# A minibinder for an FMN-binding protein of the pyridoxamine 5'-phosphate oxidase family

The binder covered a face of β-strands on this bacterial pyridoxamine 5'-phosphate oxidase-related protein, along with neighbouring loops. The surface mixed small nonpolar side chains with polar ones and was bordered by aromatic and charged residues. The 87-residue binder met it with three helices and a loop.

Target sequence: MAVIPEYLRDFLLAPRFAVLATIAPDGLPRQSVMWYDVLDQETILMNTAVGRAKLDDLRRDPRASLCIADGYRYVTVIGRVELIEDQERAQADIARLAVRYVGEEEARSWIPQFRAQRRVTLLLRIERVLAHGFAGA

Starting binder: QLTIDEIIRFFLELVLEDVDVDDDDEEEIDEVTNQAVNLYIVYVFQNGGPLFGFDDADDRDTQQMIRSFYRKMRKYLKEYIRRKKKQ

Predicted complex (target, then binder):
Amino acid sequence: MAVIPEYLRDFLLAPRFAVLATIAPDGLPRQSVMWYDVLDQETILMNTAVGRAKLDDLRRDPRASLCIADGYRYVTVIGRVELIEDQERAQADIARLAVRYVGEEEARSWIPQFRAQRRVTLLLRIERVLAHGFAGA
Amino acid sequence: QLTIDEIIRFFLELVLEDVDVDDDDEEEIDEVTNQAVNLYIVYVFQNGGPLFGFDDADDRDTQQMIRSFYRKMRKYLKEYIRRKKKQ
């Protein structure tokens, strides 16, 4: 198990766009843009709906990476995804992610759409962290 | 505004600052290619990508576009490595 190094915390704590790569049936990566939140030093939280191809990928093979980038700086987090399918938890998590990224008022307008879906929380358990563009680590 | 070739070169060169890859190491070529594609996807979405595309891309056209770009990036990387070897 690896932890997020301290010098990367401020970068990752901002609500940046990130790319989740899962393993598709042909063995190639499937990339999806994701909202994320750093849950703790070893775990990044994401969320998706039932019926999405990335969820089928993760049910088959839990290996994944998450690339968070801003210009020439990037951090890639590599690990395995634990799935939480409890709807009370998963609905709360997507609502919190929405507030984090678009603010409370706009997030509220999206809640009916989320509630019409079955959601799944994705907990990326960190195994490696790679970073580029951060001076003198 | 960047052209496609400028975007490919920019992200490939950024990733290659950290690795030295041979044109016969298919796994590392795929890793470099994937990382460059990830950076491109972030760039596109930061500059006006669809709001709900964050939950993704059950838009099949978007996934096919990403796979097409992956293949272009991979081909460019192999040619780039080959050119460097001839110097």

All structures and binding outcomes here were predicted, with no experimental measurements behind them. Each mutant was built on the best design so far, the incumbent, and compared with it. Substitutions always refer to the binder.

## Around the target's Q31

Introducing Q63→R in helix 3 brought a decline in predicted binding. The glutamine had hydrogen-bonded to the backbone of target Q31, and the mutant could not be placed reliably. A longer, charged side chain may have fitted poorly so near target R30.

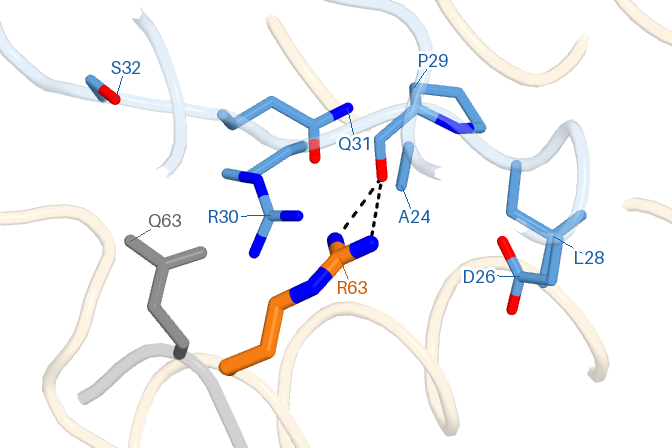
Q63→R near target P29, R30 and Q31, with the old side chain gray, the new one orange and target residues blue. The close-ups each come from a single predicted structure, whose polar contacts are dashed; the text follows the consensus of the predictions, so the two can differ.

The N34→K mutant, in helix 2, was predicted to be a far weaker binder than the incumbent. Asparagine had rested against target P29 and hydrogen-bonded to target Q31. With lysine the binding mode became uncertain, perhaps because there was no room for so long a side chain.

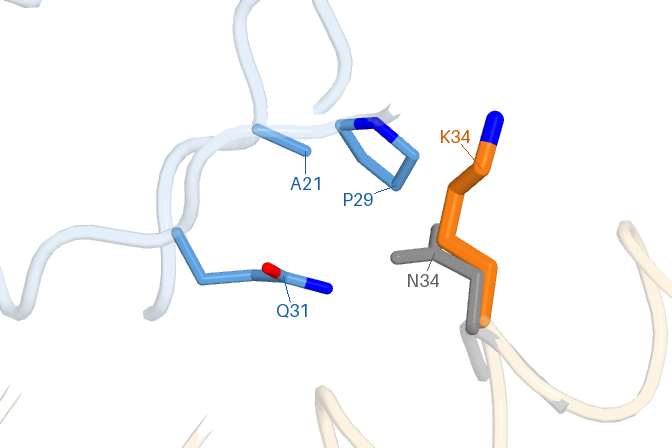
N34→K, laid onto the earlier design's pose, beside target A21, P29 and Q31.

## The strand face and its aromatic border

With F45→L in helix 2, the binder was expected to hold the target about as strongly as the incumbent did. Leucine kept phenylalanine's contacts with target F17 and V33, suggesting that a nonpolar side chain sufficed without a ring. The substitution was not kept.

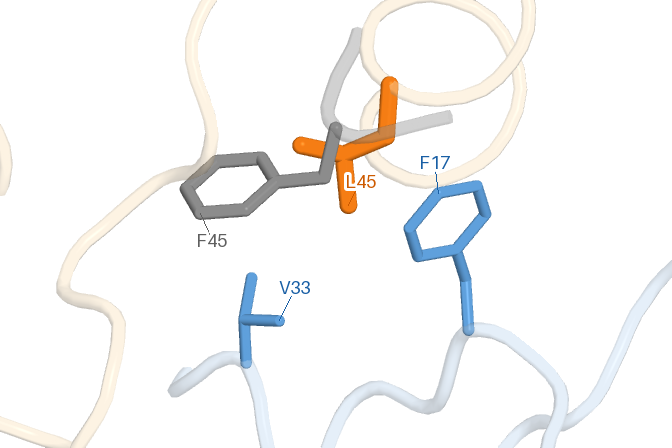
F45→L beside target F17 and V33.

The prediction for L14→I in helix 1 placed it about level with the incumbent. Leucine had touched target Y72, Y74 and H132. Isoleucine let go of Y74 but apparently covered enough of this aromatic patch. Leucine stayed.

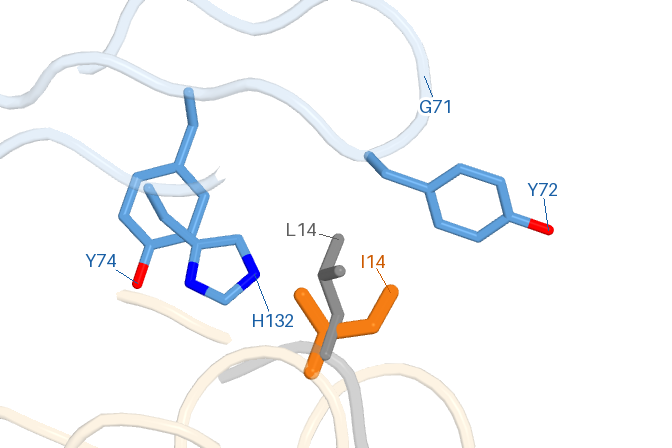
L14→I among target Y72, Y74 and H132.

Introducing V42→I in helix 2 improved predicted binding. Valine had touched only target A69, whereas isoleucine also reached target V19 and C67. The extra carbon probably filled space over this nonpolar part of the sheet, outweighing hydrogen bonds lost at binder Q46 and D55. This mutant became the incumbent.

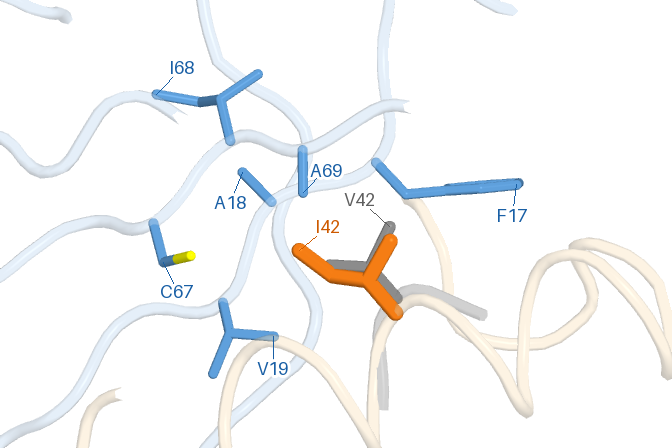
V42→I over target V19, C67 and A69.

The F10→E mutant, in helix 1, was a weaker binder than the incumbent in the model. Phenylalanine had leaned on target Y72, while glutamate made no lasting contact. Replacing the ring with a charge probably removed useful nonpolar cover from the tyrosine.

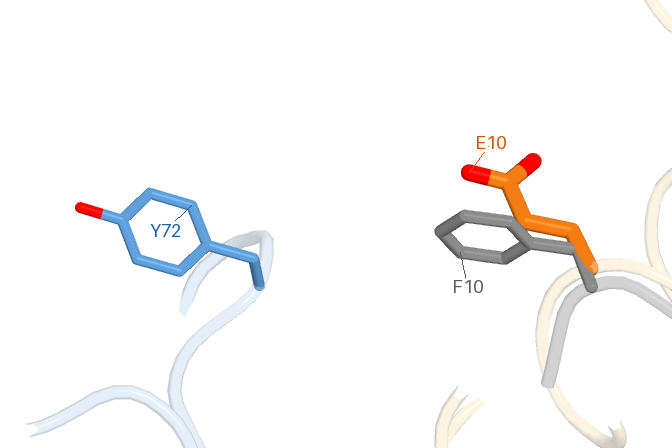
F10→E beside target Y72.

## Helix 2 and the flanking helices

With D30→N and V37→T together in helix 2, the binder was predicted to bind more strongly than the incumbent. Neither residue at binder position 30 engaged the target consistently. Threonine settled against target Q31, which valine had only grazed, and the backbone of binder N34 gained a hydrogen bond to that glutamine. A small polar neighbour may have suited Q31, but the substitutions were never separated. Both were carried forward.

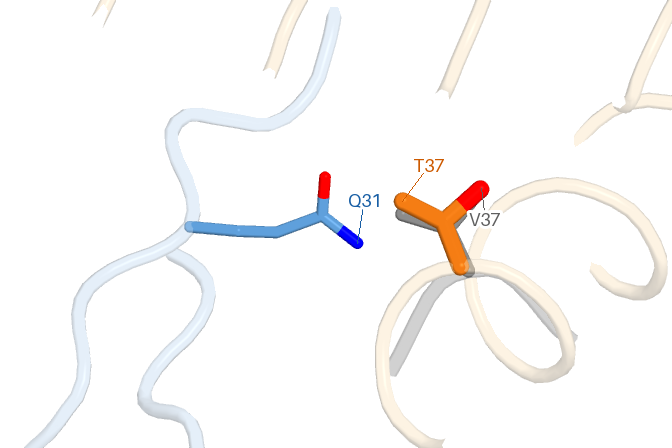
V37→T beside target Q31.

Modelled binding for N38→L in helix 2 fell far below the incumbent's. Asparagine had lain against target V19 and C67 while hydrogen-bonding to target Q31. Leucine is similar in size but cannot make that bond, which may explain why no dependable complex emerged.

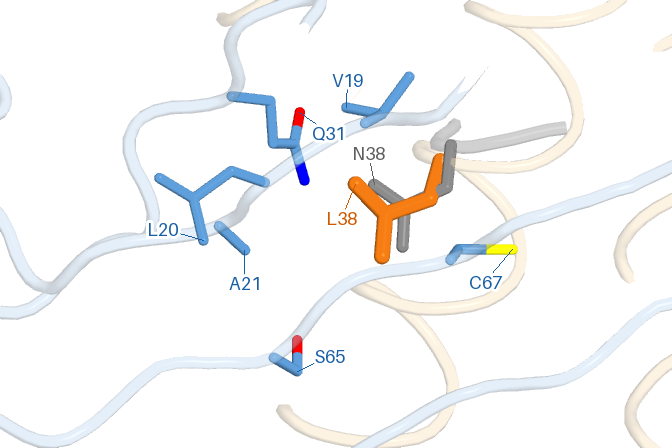
N38→L among target V19, Q31 and C67.

Introducing F10→W in helix 1 with R67→K in helix 3 caused a steep decline in predicted binding. Tryptophan kept the contact with target Y72 and added target G71. Arginine had formed a salt bridge with target D26, lain along L28 and hydrogen-bonded to the P29 backbone; lysine held none of these. Binder D58 also left target R52. Neither substitution could be blamed individually.

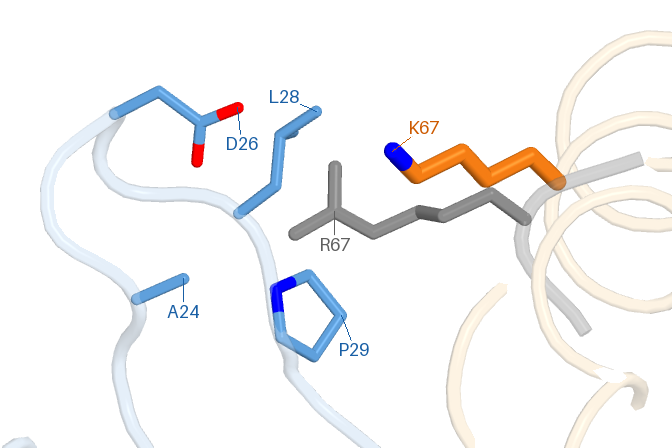
R67→K near target D26, L28 and P29.

The L14→E mutant was predicted to be a weaker binder than the incumbent. Glutamate gave up leucine's contacts with target Y72, Y74 and H132, and binder E17 no longer rested against H132. A carboxylate probably suited these rings poorly compared with leucine or isoleucine.

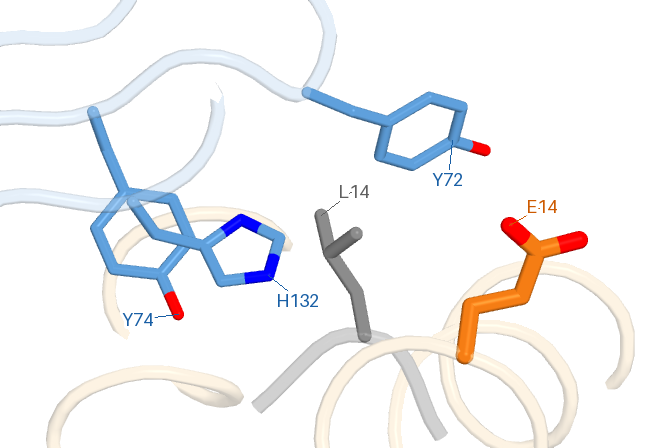
L14→E beside target Y72, Y74 and H132.

With N34→G, computed binding was stronger than the incumbent's. Glycine gave up the contact with target P29 but kept the backbone hydrogen bond to target Q31. Together with the lysine result, this suggested a cramped site where removing the side chain let helix 2 sit more comfortably, despite glycine's usual cost to a helix. Glycine was carried forward.

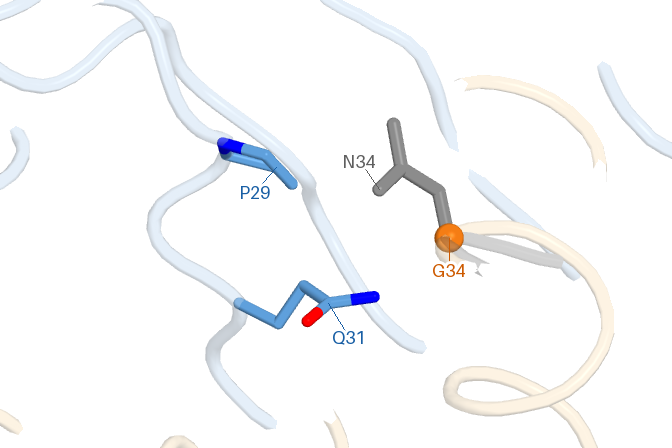
N34→G beside target P29 and Q31.

## The binder's loop and helical contacts

The prediction for D55→E in the loop put it roughly level with the incumbent. Glutamate preserved the salt bridges to target R52 and R119, although a backbone hydrogen bond to R52 disappeared. Either acid apparently served equally well, and aspartate stayed.

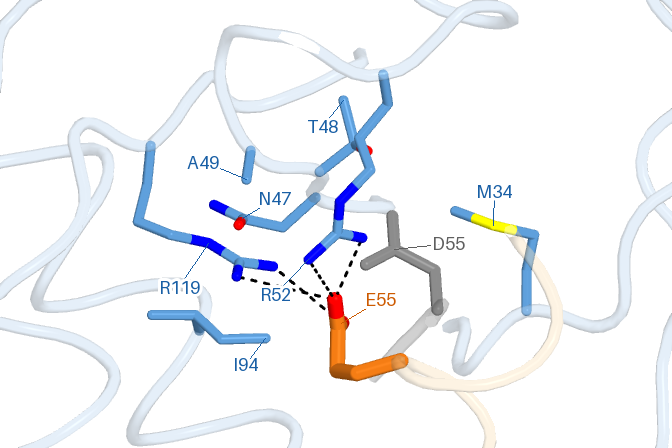
D55→E near target R52 and R119.

Introducing L14→I with Q46→T in helix 2 lowered predicted binding. Isoleucine again lost target Y74. The shorter threonine only skimmed target F17, where glutamine had rested, and binder I42 lost F17 too. Since L14→I alone had been neutral, suspicion fell on Q46→T, though that earlier comparison used a different incumbent.

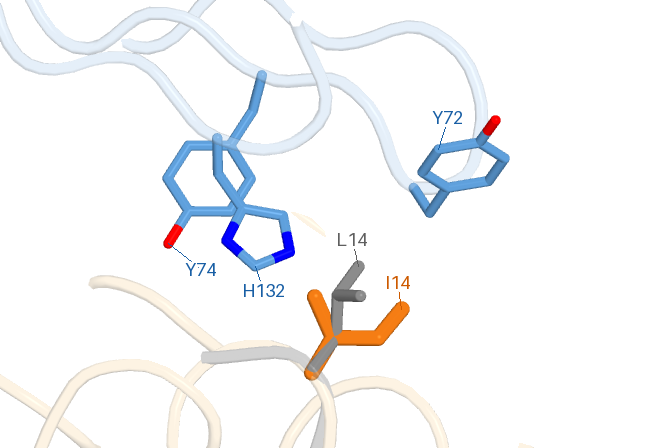
L14→I, from the double mutant, beside target Y72, Y74 and H132.

The L39→V mutant, in helix 2, was predicted to be a much weaker binder than the incumbent. Leucine had pressed against target Y74, and with valine the model found no trustworthy arrangement. Valine's shorter reach and lower preference for helices could both have contributed.

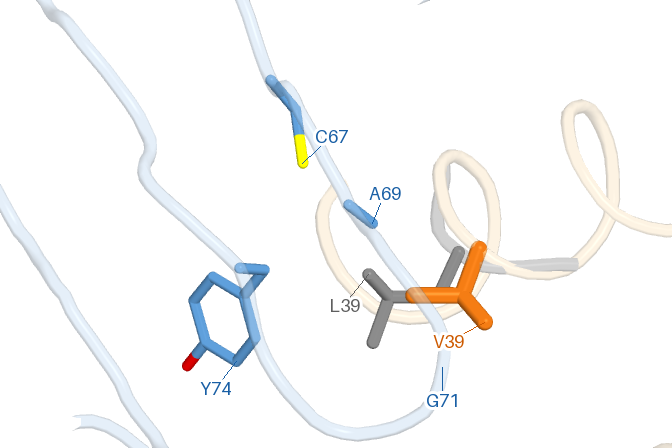
L39→V near target A69 and Y74.

With R67→A, the binder was expected to bind about as strongly as the incumbent. Alanine abandoned all of arginine's contacts with target D26, L28 and P29, so that convincing-looking network apparently contributed little overall. It was also a reason not to attribute the earlier F10→W, R67→K decline simply to the lost salt bridge. Arginine was retained.

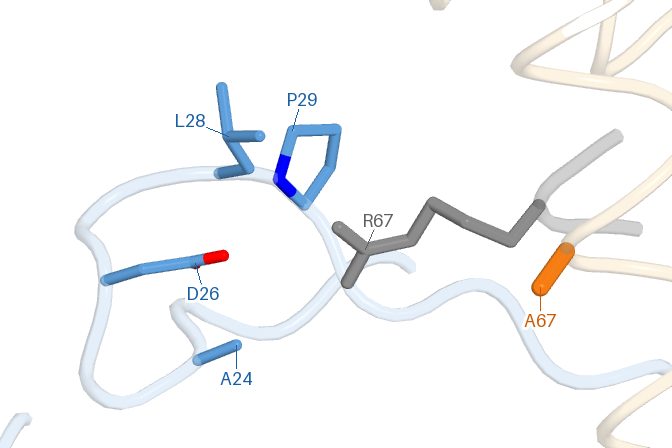
R67→A near target D26, L28 and P29.

Modelled binding placed L14→K far below the incumbent. Lysine merely brushed target H132 and left Y72 and Y74, while binder E17, I42 and I66 also lost contacts. With both charges now disfavored, the aromatic patch appeared to need a nonpolar partner.

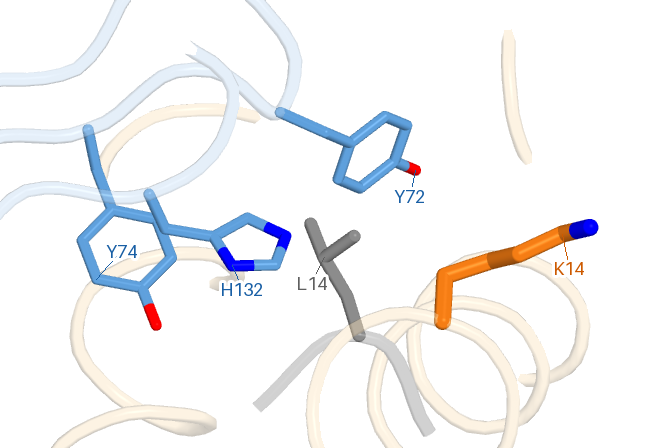
L14→K beside target Y72, Y74 and H132.

Introducing R67→M reduced predicted binding. Methionine kept only a faint touch on target P29 from arginine's network, and binder F54 lost target W110. Alanine had shed the same network without penalty, so the local contacts did not explain the difference.

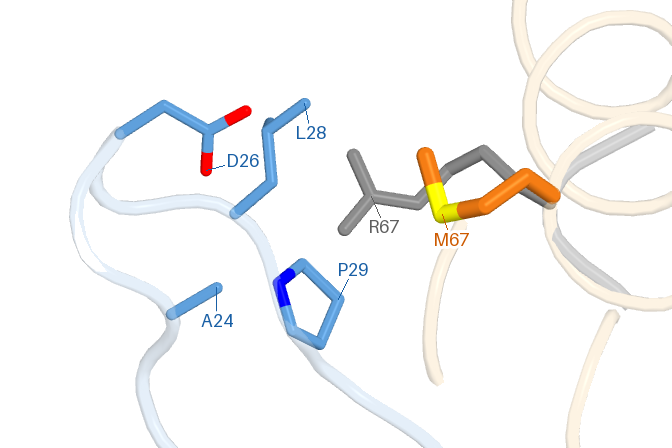
R67→M near target D26, L28 and P29.

The I42→F mutant was a far weaker binder than the incumbent by prediction. Isoleucine had touched target F17, V19, C67 and A69. The ring exchanged C67 for target A18, and binder Q46 lost target F17. New polar contacts from helix 3 did not compensate. The site probably had room for slightly more than valine, but not for phenylalanine.

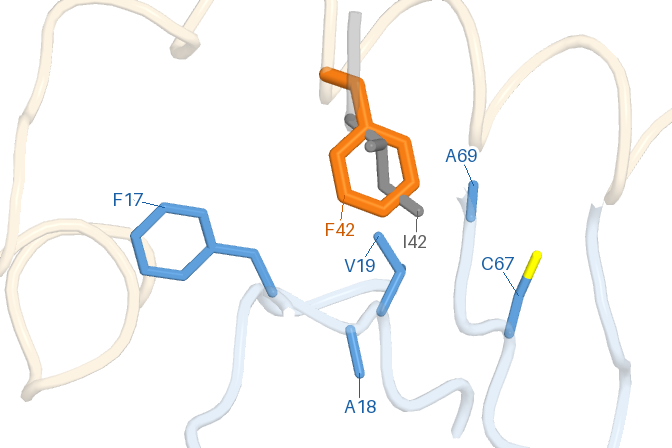
I42→F over target F17, A18, V19, C67 and A69.

With D55→Q, the binder was predicted to bind more strongly than the incumbent. Glutamine gave up the salt bridges to target R52 and R119 and lay against target M34 and W35. Binder D56 gained a backbone-to-backbone hydrogen bond with target V33 and contact with M34, while binder F52 replaced F54 against target W110. Since the similarly sized glutamate had made little difference, removing the charge probably let the loop settle differently. The substitution was kept.

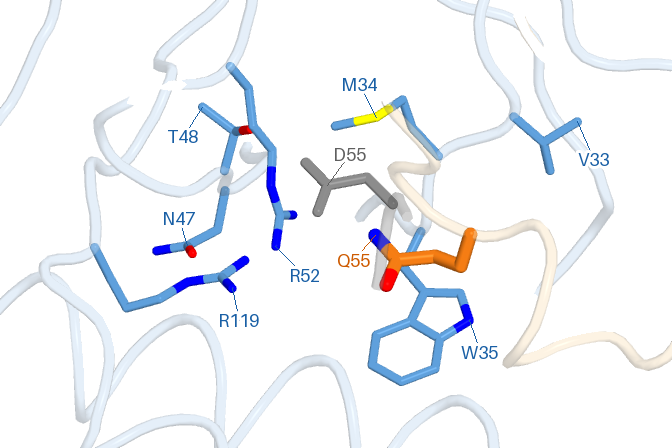
D55→Q among target M34, W35, R52 and R119.

## The whole interface

The D55→Q mutant was the best design overall, carrying D30→N, N34→G, V37→T, V42→I and D55→Q. It was predicted to bind far better than the starting design, with a confidently modelled interface. Binder D56 now made the salt bridges to target R52 and R119, and another to K54.

Final binder: QLTIDEIIRFFLELVLEDVDVDDDDEEEINEVTGQATNLYIIYVFQNGGPLFGFQDADDRDTQQMIRSFYRKMRKYLKEYIRRKKKQ

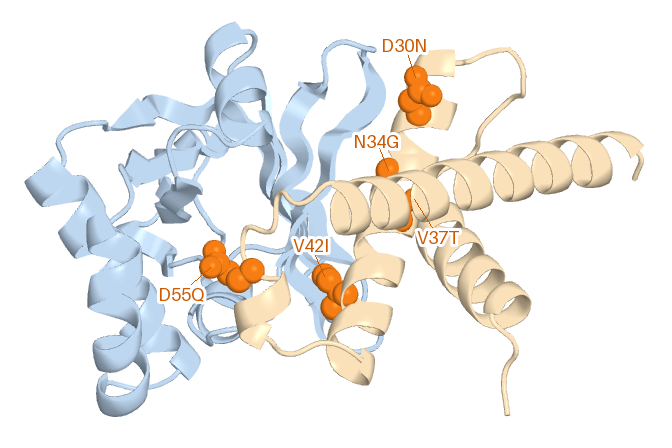
The final complex, with the target pale blue, the binder pale orange and side chains that differ from the start as orange spheres.

## What this surface wants from a binder

The predictions favored a closely fitted helix 2 across the target's strands. Binder position 42 did best with isoleucine over target V19, C67 and A69, and position 39 with leucine against target Y74. Beside target Q31, they favored a hydrogen-bonding asparagine at binder position 38 and glycine at 34. Binder N30 and T37 were supported only as a pair.

At the aromatic border, the predictions favored nonpolar binder residues: phenylalanine at 10, leucine or isoleucine at 14, and phenylalanine or leucine at 45. In the loop, they preferred neutral glutamine at 55, with binder D56 facing the target's basic residues. Glutamine was the safer choice at binder position 63 and, less certainly, at 46. Position 67 tolerated arginine or alanine, but fared worse with methionine.

The changes to avoid, by these predictions, were a charge at binder position 14, glutamate at 10, long basic side chains at 34 or 63, loss of the amide at 38, shortening to valine at 39 and a bulky ring at 42.